The target is ribonuclease E inhibitor RraB from Pseudomonadota.

Target sequence: MFANMKAHTAWDLNGDLLWGYYFTAASKPELEEASKALVARGYRLVEVRPLEKASAGVPDLWQLHVERVEHHTPESLLARNEELYALAAKLRLNSYDGMDVGPAK

Starting nanobody binder, numbered sequentially along its chain: EVQLVESGGGLVQAGGSLGLSCSASGLTFSDYGMGWYRQAPGKQREFVARISTRGYVDYADTVKGRFTISRDNAKNTVYLQMNSLKPEDTAVYYCSSDYGYWPEYWGQGTLVTVSS

Backbone model:
């Protein structure tokens, strides 16, 4: 991730970036409750939406997208991912699916 | 070493169709989300489509309803079926793989030219 960002962006990796974090659950109410817990922890809610399926055999699933402007090192991102995996398990969500990053503006 | 190799690019008339494929090696393909991005001359690389490991898809608004992403884990291959092509779809198309939502690996790209 960080090597790729350094190779392909002009971003200041030592500064704040816009980090997105993604969770899934089988139902919208589960993610609405999770969003409250995340907002209380300083995340901004972006949306809760149903995921589009590639085929009819794929189960219905919902996605929660939250974001935060912050700085990460590889070490702090690893620790954050572990924290969010544990939170998803504690809240009985389907998964913490990972993160993305973009410019803070 | 991870390699992503696109193929299927070429010249096509507006309103036509073209299928792209991307073969992956050096990774456990079923563990990666797969995607397509494109870059027109003088523009930033933009998202086109993504398919998750579990069969969920996302499309850019500009291609929704015209493009279809699919994957074949047995062949380590992701596909992009492009229908109703427009001149503004002209770009170099890049295959990507991700472990989460951030692209980790990229292909070399394949050129698609749509003539009016």
């Amino acid at each position: 991730m960080f090597a790729n960002m350094k190779a392909h962006t002009a971003w200041d990796l030592n500064g704040d970036l816009l980090w997105g974090y993604y969770f899934t659950a089988a139902s919208k109410p589960e993610l609405e409750e999770a969003s409250k817990a995340l907002v209380a922890r300083g995340y901004r809610l972006v949306e809760v939406r149903p995921l589009e399926k590639a085929s009819a055999g794929v189960p219905d699933l919902w996605q929660l997208h939250v974001e935060r402007v912050e700085h990460h090192t590889p070490e702090s991102l690893l620790a954050r991912n572990e924290e969010l995996y544990a939170l998803a398990a504690k809240l009985r969500l389907n998964s913490y699916d990972g993160m993305d990053v973009g410019p803070a503006k | 070493e991870v390699q992503l190799v696109e193929s299927g690019g070429g010249l096509v008339q507006a309103g036509g169709s073209l299928g792209l494929s991307c073969s992956a090696s050096g990774l456990t393909f079923s563990d990666y989300g797969m995607g397509w991005y494109r870059q027109a001359p003088g523009k930033q690389r933009e998202f086109v489509a993504r398919i998750s490991t579990r069969g969920y898809v996302d499309y850019a608004d500009t291609v929704k309803g015209r493009f279809t992403i699919s994957r074949d884990n047995a062949k380590n291959t992701v596909y992009l079926q492009m229908n109703s092509l427009k001149p503004e779809d002209t770009a170099v198309y890049y295959c990507s793989s991700d472990y989460g939502y951030w692209p980790e690996y990229w292909g070399q790209g394949t050129l698609v030219t749509v003539s009016s």

All structures and binding outcomes here are computed predictions, not measurements.

## Mutant 1

What is your verdict on the binder substitutions Y59P+E104Q: a help, a hindrance, or neither for predicted binding?

A hindrance. In the binder's CDR2 loop, Tyr59 rests against target Glu52, which proline hardly reaches. In CDR3, Gln104 lacks the backbone hydrogen bond that Glu104 makes to target Asn4. Either loss could matter, and the starting design remains the parent sequence.

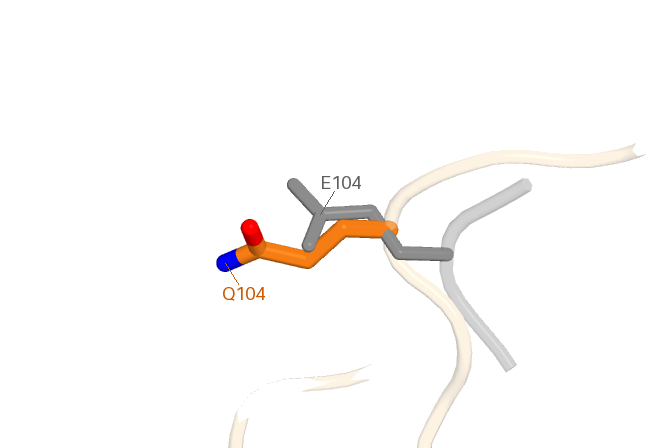
E104Q, with the old side chain gray and the new one orange; target residues, blue in close-ups, are too distant to appear here. Only one of the repeated predictions is pictured each time, with dashes for its possible hydrogen bonds; the text follows the consensus of the predictions, so the two can differ.

## Mutant 2

Is I51R+Y56F predicted to enhance binding to the target?

No, it sharply reduces predicted binding. The binder's Tyr56, in CDR2, nestles among target Leu51, Lys53, Val58 and Leu61 and hydrogen-bonds to the backbone of target Pro59, while binder Ile51 only grazes target Ala54. Phenylalanine removes a hydroxyl and arginine adds charge, but the mutant cannot be placed reliably, leaving the cause uncertain.

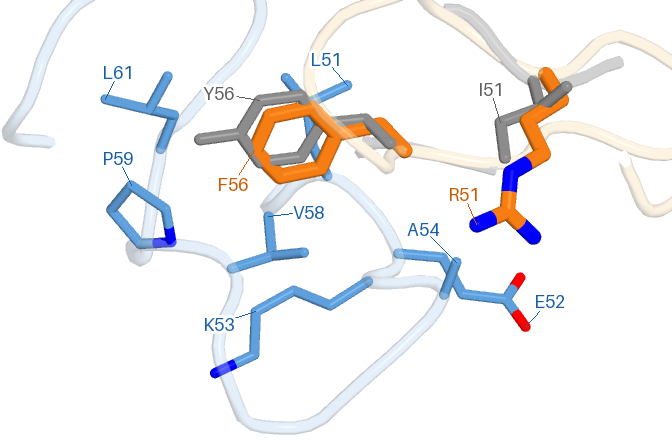
I51R+Y56F, with target Leu51, Lys53, Ala54, Val58, Pro59 and Leu61.

## Mutant 3

True or false: Y101R+P103H is expected to bind less tightly than the parent sequence.

True, its predicted binding is weaker. The binder's Tyr101, in CDR3, lies against target Tyr22 and Asp97 and hydrogen-bonds to target Gln63. Arginine trades all this for contact with target Met99, plausibly a poor exchange. Binder position 103 only brushes target Asn4 with either side chain.

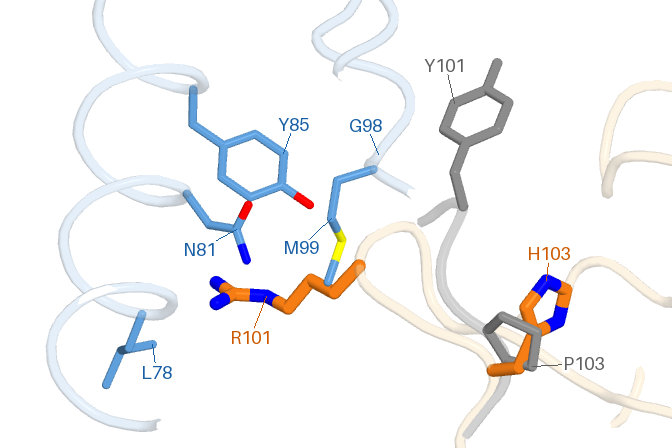
Y101R+P103H, with the old binder overlaid on the new pose near target Asn81, Tyr85 and Met99.

## Mutant 4

Would you call V57Y+Y101I a help, a hindrance, or neither for modelled binding?

A large hindrance. The binder's Val57, in CDR2, pairs backbone to backbone with target Glu52 and touches target Ala54. A bulky tyrosine might disturb that pairing, while isoleucine at binder position 101 has no side-chain group to bond with target Gln63. No dependable complex emerges to test either idea.

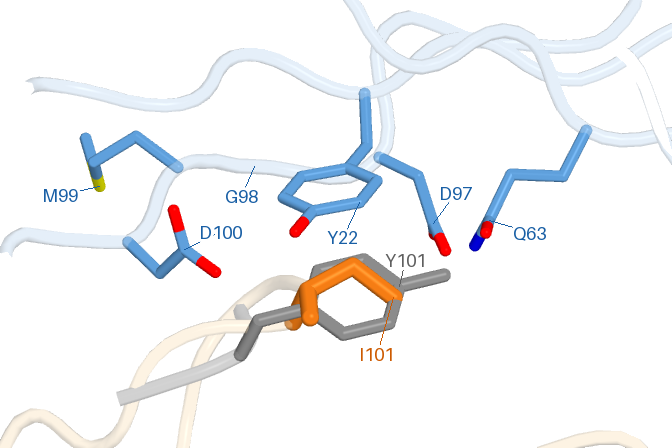
Y101I, with target Tyr22, Gln63 and Asp97.

## Mutant 5

Does Y56S+W102M improve computed binding?

No, it greatly weakens computed binding. The binder's Trp102, in CDR3, covers a hydrophobic patch of target Met1, Met5, Trp11 and Val101. Replacing it along with binder Tyr56 strips a broad aromatic surface from each loop, which may be why the mutant finds no convincing position on the target.

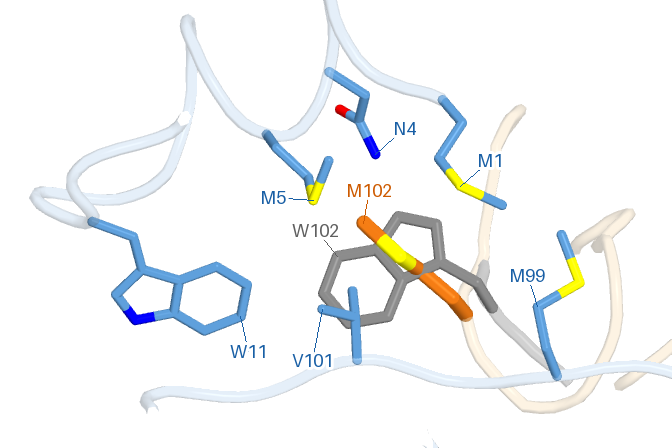
W102M, with target Met1, Met5, Trp11 and Val101.

## Mutant 6

True or false: Y101N+W102F binds less tightly than the parent sequence in the models.

False; predicted binding is roughly equal. The binder's Asn101 loses target Gln63 and Asp97 but stays against Tyr22 and forms a backbone hydrogen bond with target Met99. Binder Phe102 keeps target Met1, Met5 and Val101, exchanging Trp11 for Asn4. Gains may offset losses, and the parent sequence stands.

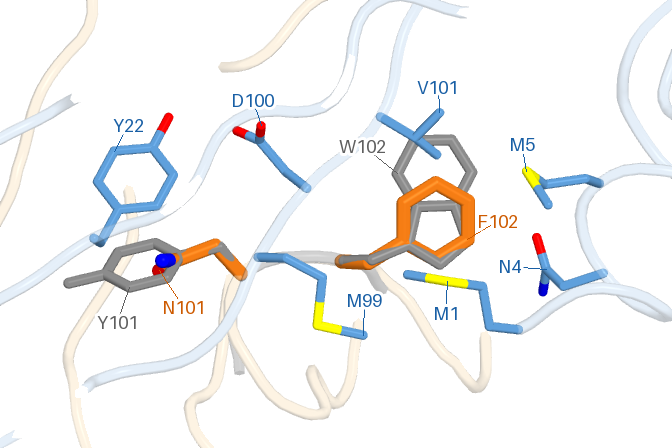
Y101N+W102F, with target Met1, Met5, Tyr22, Met99 and Val101.

## Mutant 7

How would you judge Y59Q+Y101F for predicted binding: help, hindrance, or neither?

A hindrance. Binder Gln59 hydrogen-bonds to target Glu52, and binder Trp102 gains contact with target Asn4. However, binder Phe101, lacking tyrosine's hydroxyl, leaves target Tyr22, Gln63 and Asp97 for Asn81, Gly98 and Met99. That relocation may outweigh the gains.

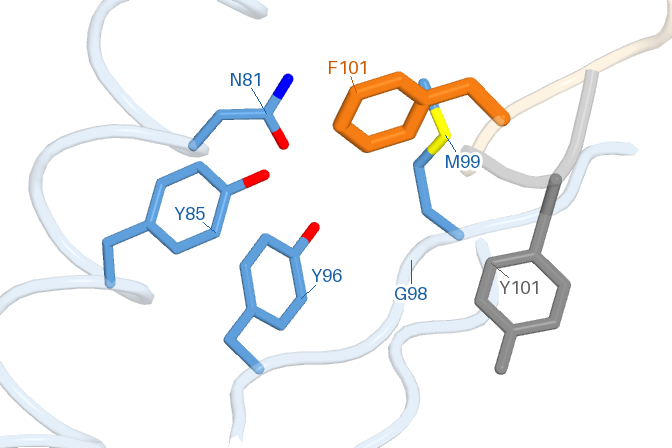
Y101F, with the old binder overlaid on the new pose near target Asn81, Gly98 and Met99.

## Mutant 8

Should we expect Y59S+Y101R to enhance binding?

No, predicted binding is essentially unaltered. This time the binder's Arg101 retains target Tyr22 and Gln63, touches Met99, and offers target Asp97 a salt bridge and a hydrogen bond to its backbone. That charge pairing may balance the losses: binder Ser59 lets go of target Glu52, and binder Arg54 of target Asn94. Neither substitution is kept.

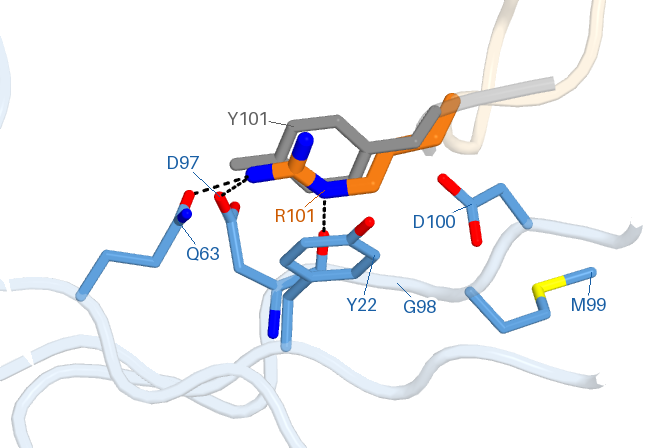
Y101R, with target Tyr22, Gln63, Asp97 and Met99.

## Mutant 9

True or false: Y56F+Y59V has weaker predicted binding than the parent sequence.

True, by a wide margin. Binder Phe56 has no hydroxyl to offer the backbone of target Pro59, and binder Val59 has less surface than tyrosine to lay against target Glu52. These are possible causes only, since the mutant's placement is too uncertain to interpret.

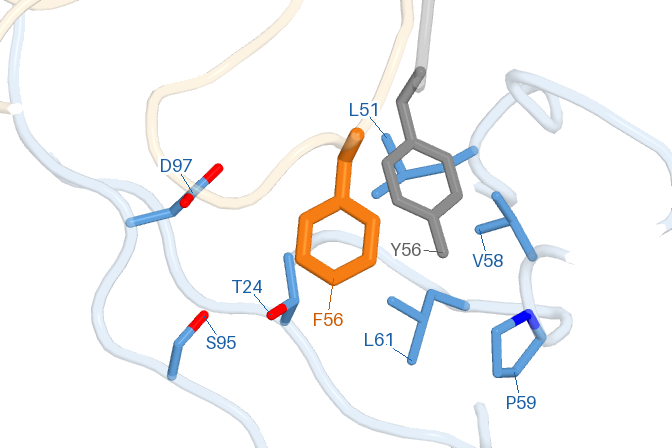
Y56F, with target Leu51, Val58, Pro59 and Leu61.

## Mutant 10

Is R54T+Y101V a help, a hindrance, or neither for computed binding?

A hindrance. In CDR2, the binder's Thr54 loses arginine's hydrogen bond to target Asn94 and merely skims target Val58. The binder's Val101 meets target Met99 in place of Tyr22, Gln63 and Asp97. The shorter side chains may lack the reach for their former partners.

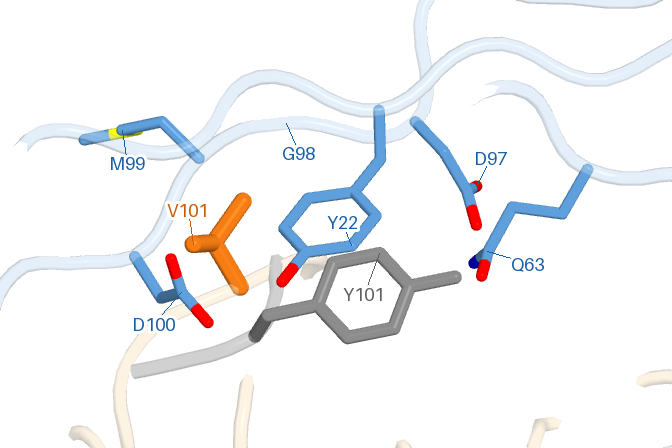
Y101V, with target Tyr22, Gln63, Asp97 and Met99.

## Mutant 11

Does G55M+P103V enhance modelled binding?

Yes, it is predicted to bind better. In CDR2, binder Met55 preserves glycine's backbone hydrogen bond with target Ala54 and adds a nonpolar side chain against that residue. Binder Val103, like proline, scarcely meets target Asn4, although neighbouring Trp102 now contacts it. The extra packing may help, but the substitutions cannot be credited separately. Both enter the parent sequence.

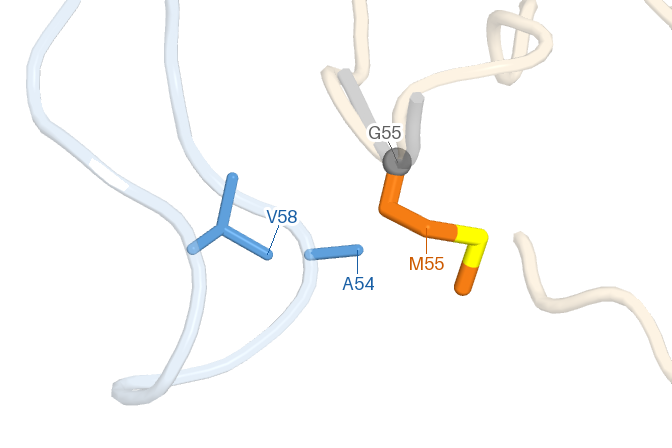
G55M, with target Ala54 and Val58.

## Mutant 12

True or false: adding G33A+W102F to this parent sequence loosens predicted binding.

False; the modelled binding is tighter. Binder Phe102 gives up target Trp11 but keeps Met1, Asn4, Met5, Val101 and a backbone bond with target Met99, so a smaller ring seems sufficient. Binder Tyr101 gains its own backbone bond with that methionine while leaving target Asp97. Position 33, in CDR1, makes no lasting target contact before or after, so any contribution is probably indirect. Both substitutions carry forward.

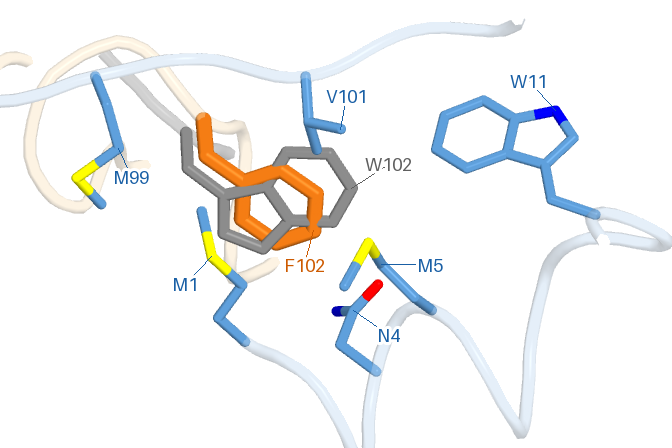
W102F, with target Met1, Asn4, Met5, Trp11, Met99 and Val101.

## Mutant 13

What do you make of Y56F+F102L for predicted binding: help, hindrance, or neither?

A severe hindrance. Binder Phe56 keeps most of tyrosine's neighbours but loses target Pro59, hydrogen bond included. Binder Leu102 touches target Met1, Met99 and Asp100, giving up Asn4, Met5, Val101 and the backbone bond to Met99. The missing hydroxyl, the missing ring, or both could be responsible.

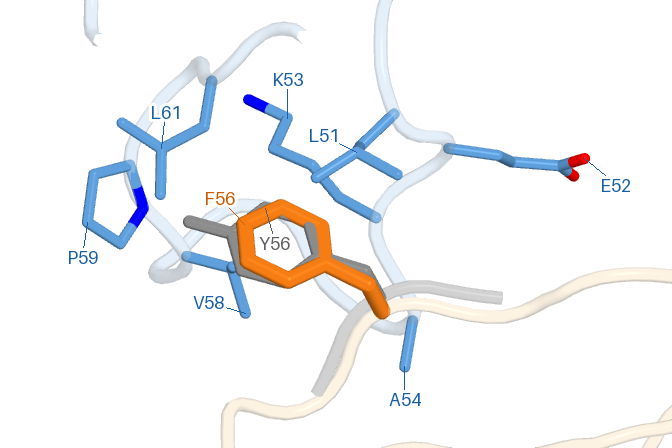
Y56F, with target Leu51, Lys53, Val58, Pro59 and Leu61.

## Mutant 14

Is V57I+V103S expected to strengthen binding?

No, predicted binding falls steeply. Binder Ile57 keeps valine's contacts with target Glu52 and Ala54 and adds Lys53, while binder Ser103 remains at the fringe of target Asn4. Elsewhere, binder Arg54 loses a hydrogen bond to target Thr24, and binder Tyr101 regains target Asp97. These modest shifts do not explain so large a drop.

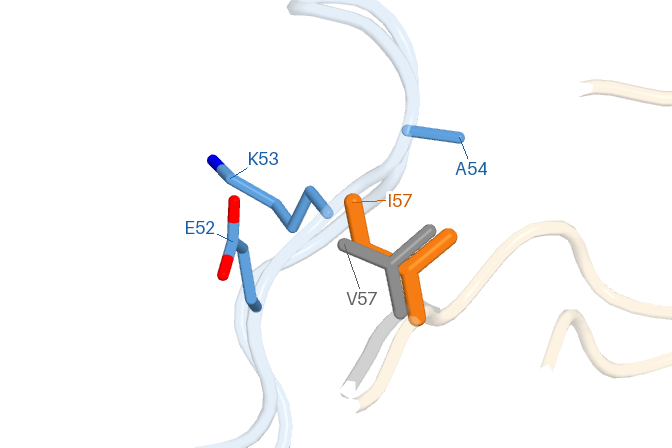
V57I, with target Glu52, Lys53 and Ala54.

## Mutant 15

True or false: D98F+E104D is predicted to bind less tightly than the parent sequence.

False; it is predicted to bind more tightly. In CDR3, binder position 98 has no consistent target partner before or after. Binder Asp104 repeats glutamate's hydrogen bonds to target Met1 and Asn4, and binder Arg54 loses its bond to target Thr24. The contacts leave the gain unexplained. Both substitutions join the parent sequence.

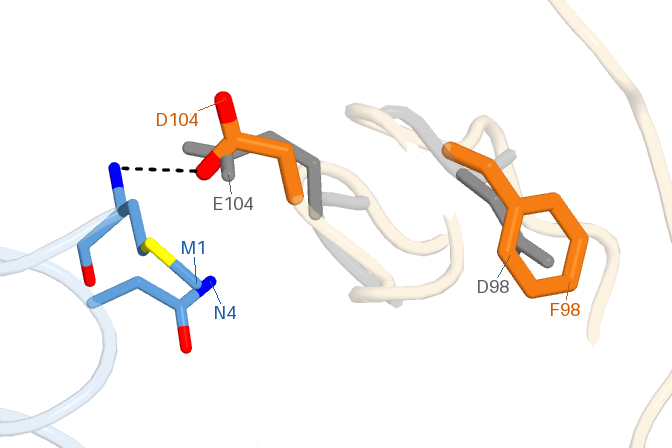
D98F+E104D, with target Met1 and Asn4.

## Mutant 16

Could you give a verdict on Y56W+D104S for modelled binding: help, hindrance, or neither?

A major hindrance. Binder Trp56 still meets target Leu51, Val58 and Leu61, but loses Lys53 and the bond to Pro59, suggesting that a larger ring cannot replace tyrosine's hydroxyl. Hydrogen bonds also disappear between binder position 104 and target Met1, and between binder Arg54 and target Asn94, so the cause may be shared.

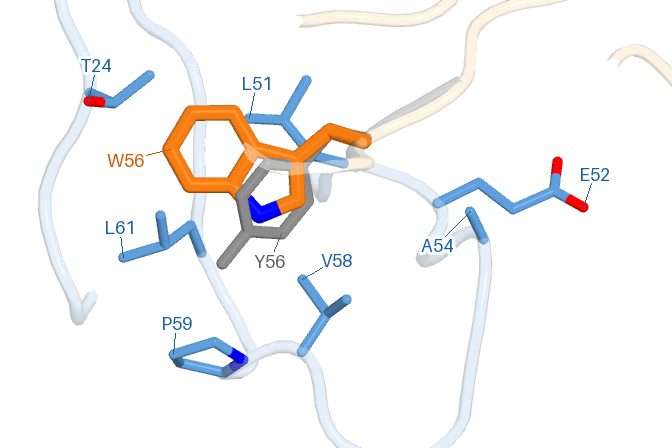
Y56W, with target Leu51, Val58, Pro59 and Leu61.

## Mutant 17

Does R54K+D104L enhance predicted binding?

No, predicted binding stays about level. Binder Arg54 hydrogen-bonds to target Asn94 and Ser95 and forms a salt bridge with Asp97, whereas lysine only grazes target Val58. Binder Leu104 keeps the backbone bond to target Asn4 and replaces a hydrogen bond to target Met1 with nonpolar contact, perhaps compensating. The parent sequence is retained.

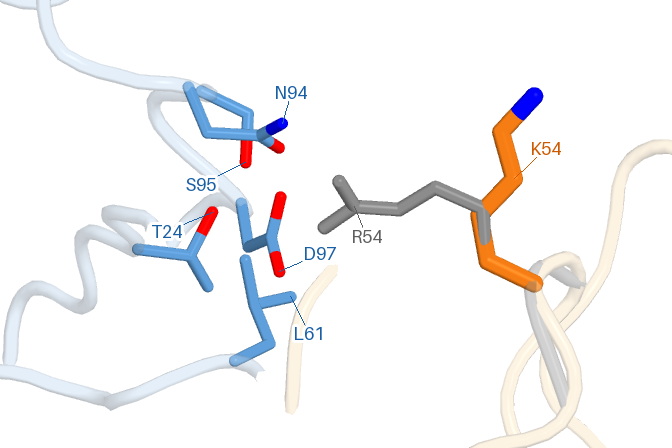
R54K, with target Asn94, Ser95 and Asp97.

## What the predictions favor

The best design is mutant 15, which carries G33A+G55M+D98F+W102F+P103V+E104D. Its interface is modelled with confidence, and its predicted binding is far better than that of the starting nanobody.

Final sequence: EVQLVESGGGLVQAGGSLGLSCSASGLTFSDYAMGWYRQAPGKQREFVARISTRMYVDYADTVKGRFTISRDNAKNTVYLQMNSLKPEDTAVYYCSSFYGYFVDYWGQGTLVTVSS

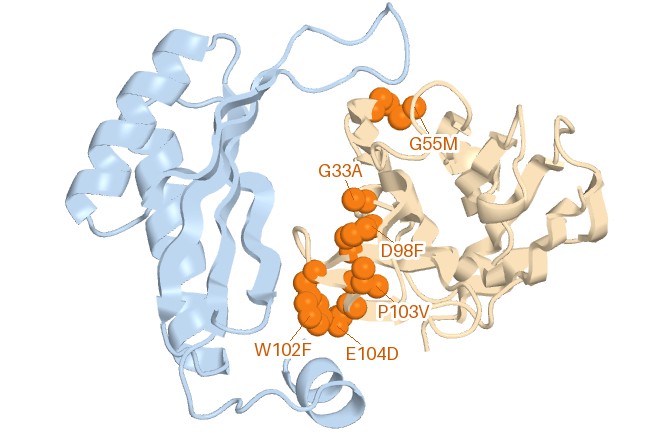
The final complex, with the target pale blue, the binder pale orange, and side chains that differ from the start as orange spheres.

In the binder's CDR2, the predictions favor tyrosine at 56, with its ring among target Leu51, Lys53, Val58 and Leu61 and its hydroxyl reaching the backbone of Pro59. On either side, binder Met55 and Val57 combine backbone hydrogen bonds with close packing along target Glu52 and Ala54. Binder Asp58, never varied, forms a salt bridge with target Arg49, and binder Tyr59 leans on target Glu52.

In CDR3, they favor an aromatic residue at 102 against target Met1, Met5 and Val101, with phenylalanine sufficient. Binder position 101 suits a side chain that can hydrogen-bond and stays beside target Tyr22: tyrosine, or in some pairings asparagine or arginine. Binder Arg54 and Asp104 supply polar contacts but appear more negotiable.

The substitutions to avoid are chiefly those at binder Tyr56 and Val57, since every mutant altering either fares far worse in prediction, as do those with a nonaromatic residue at 102. Because all substitutions come in pairs, these preferences are inferred from recurring patterns, and no single substitution's effect is established.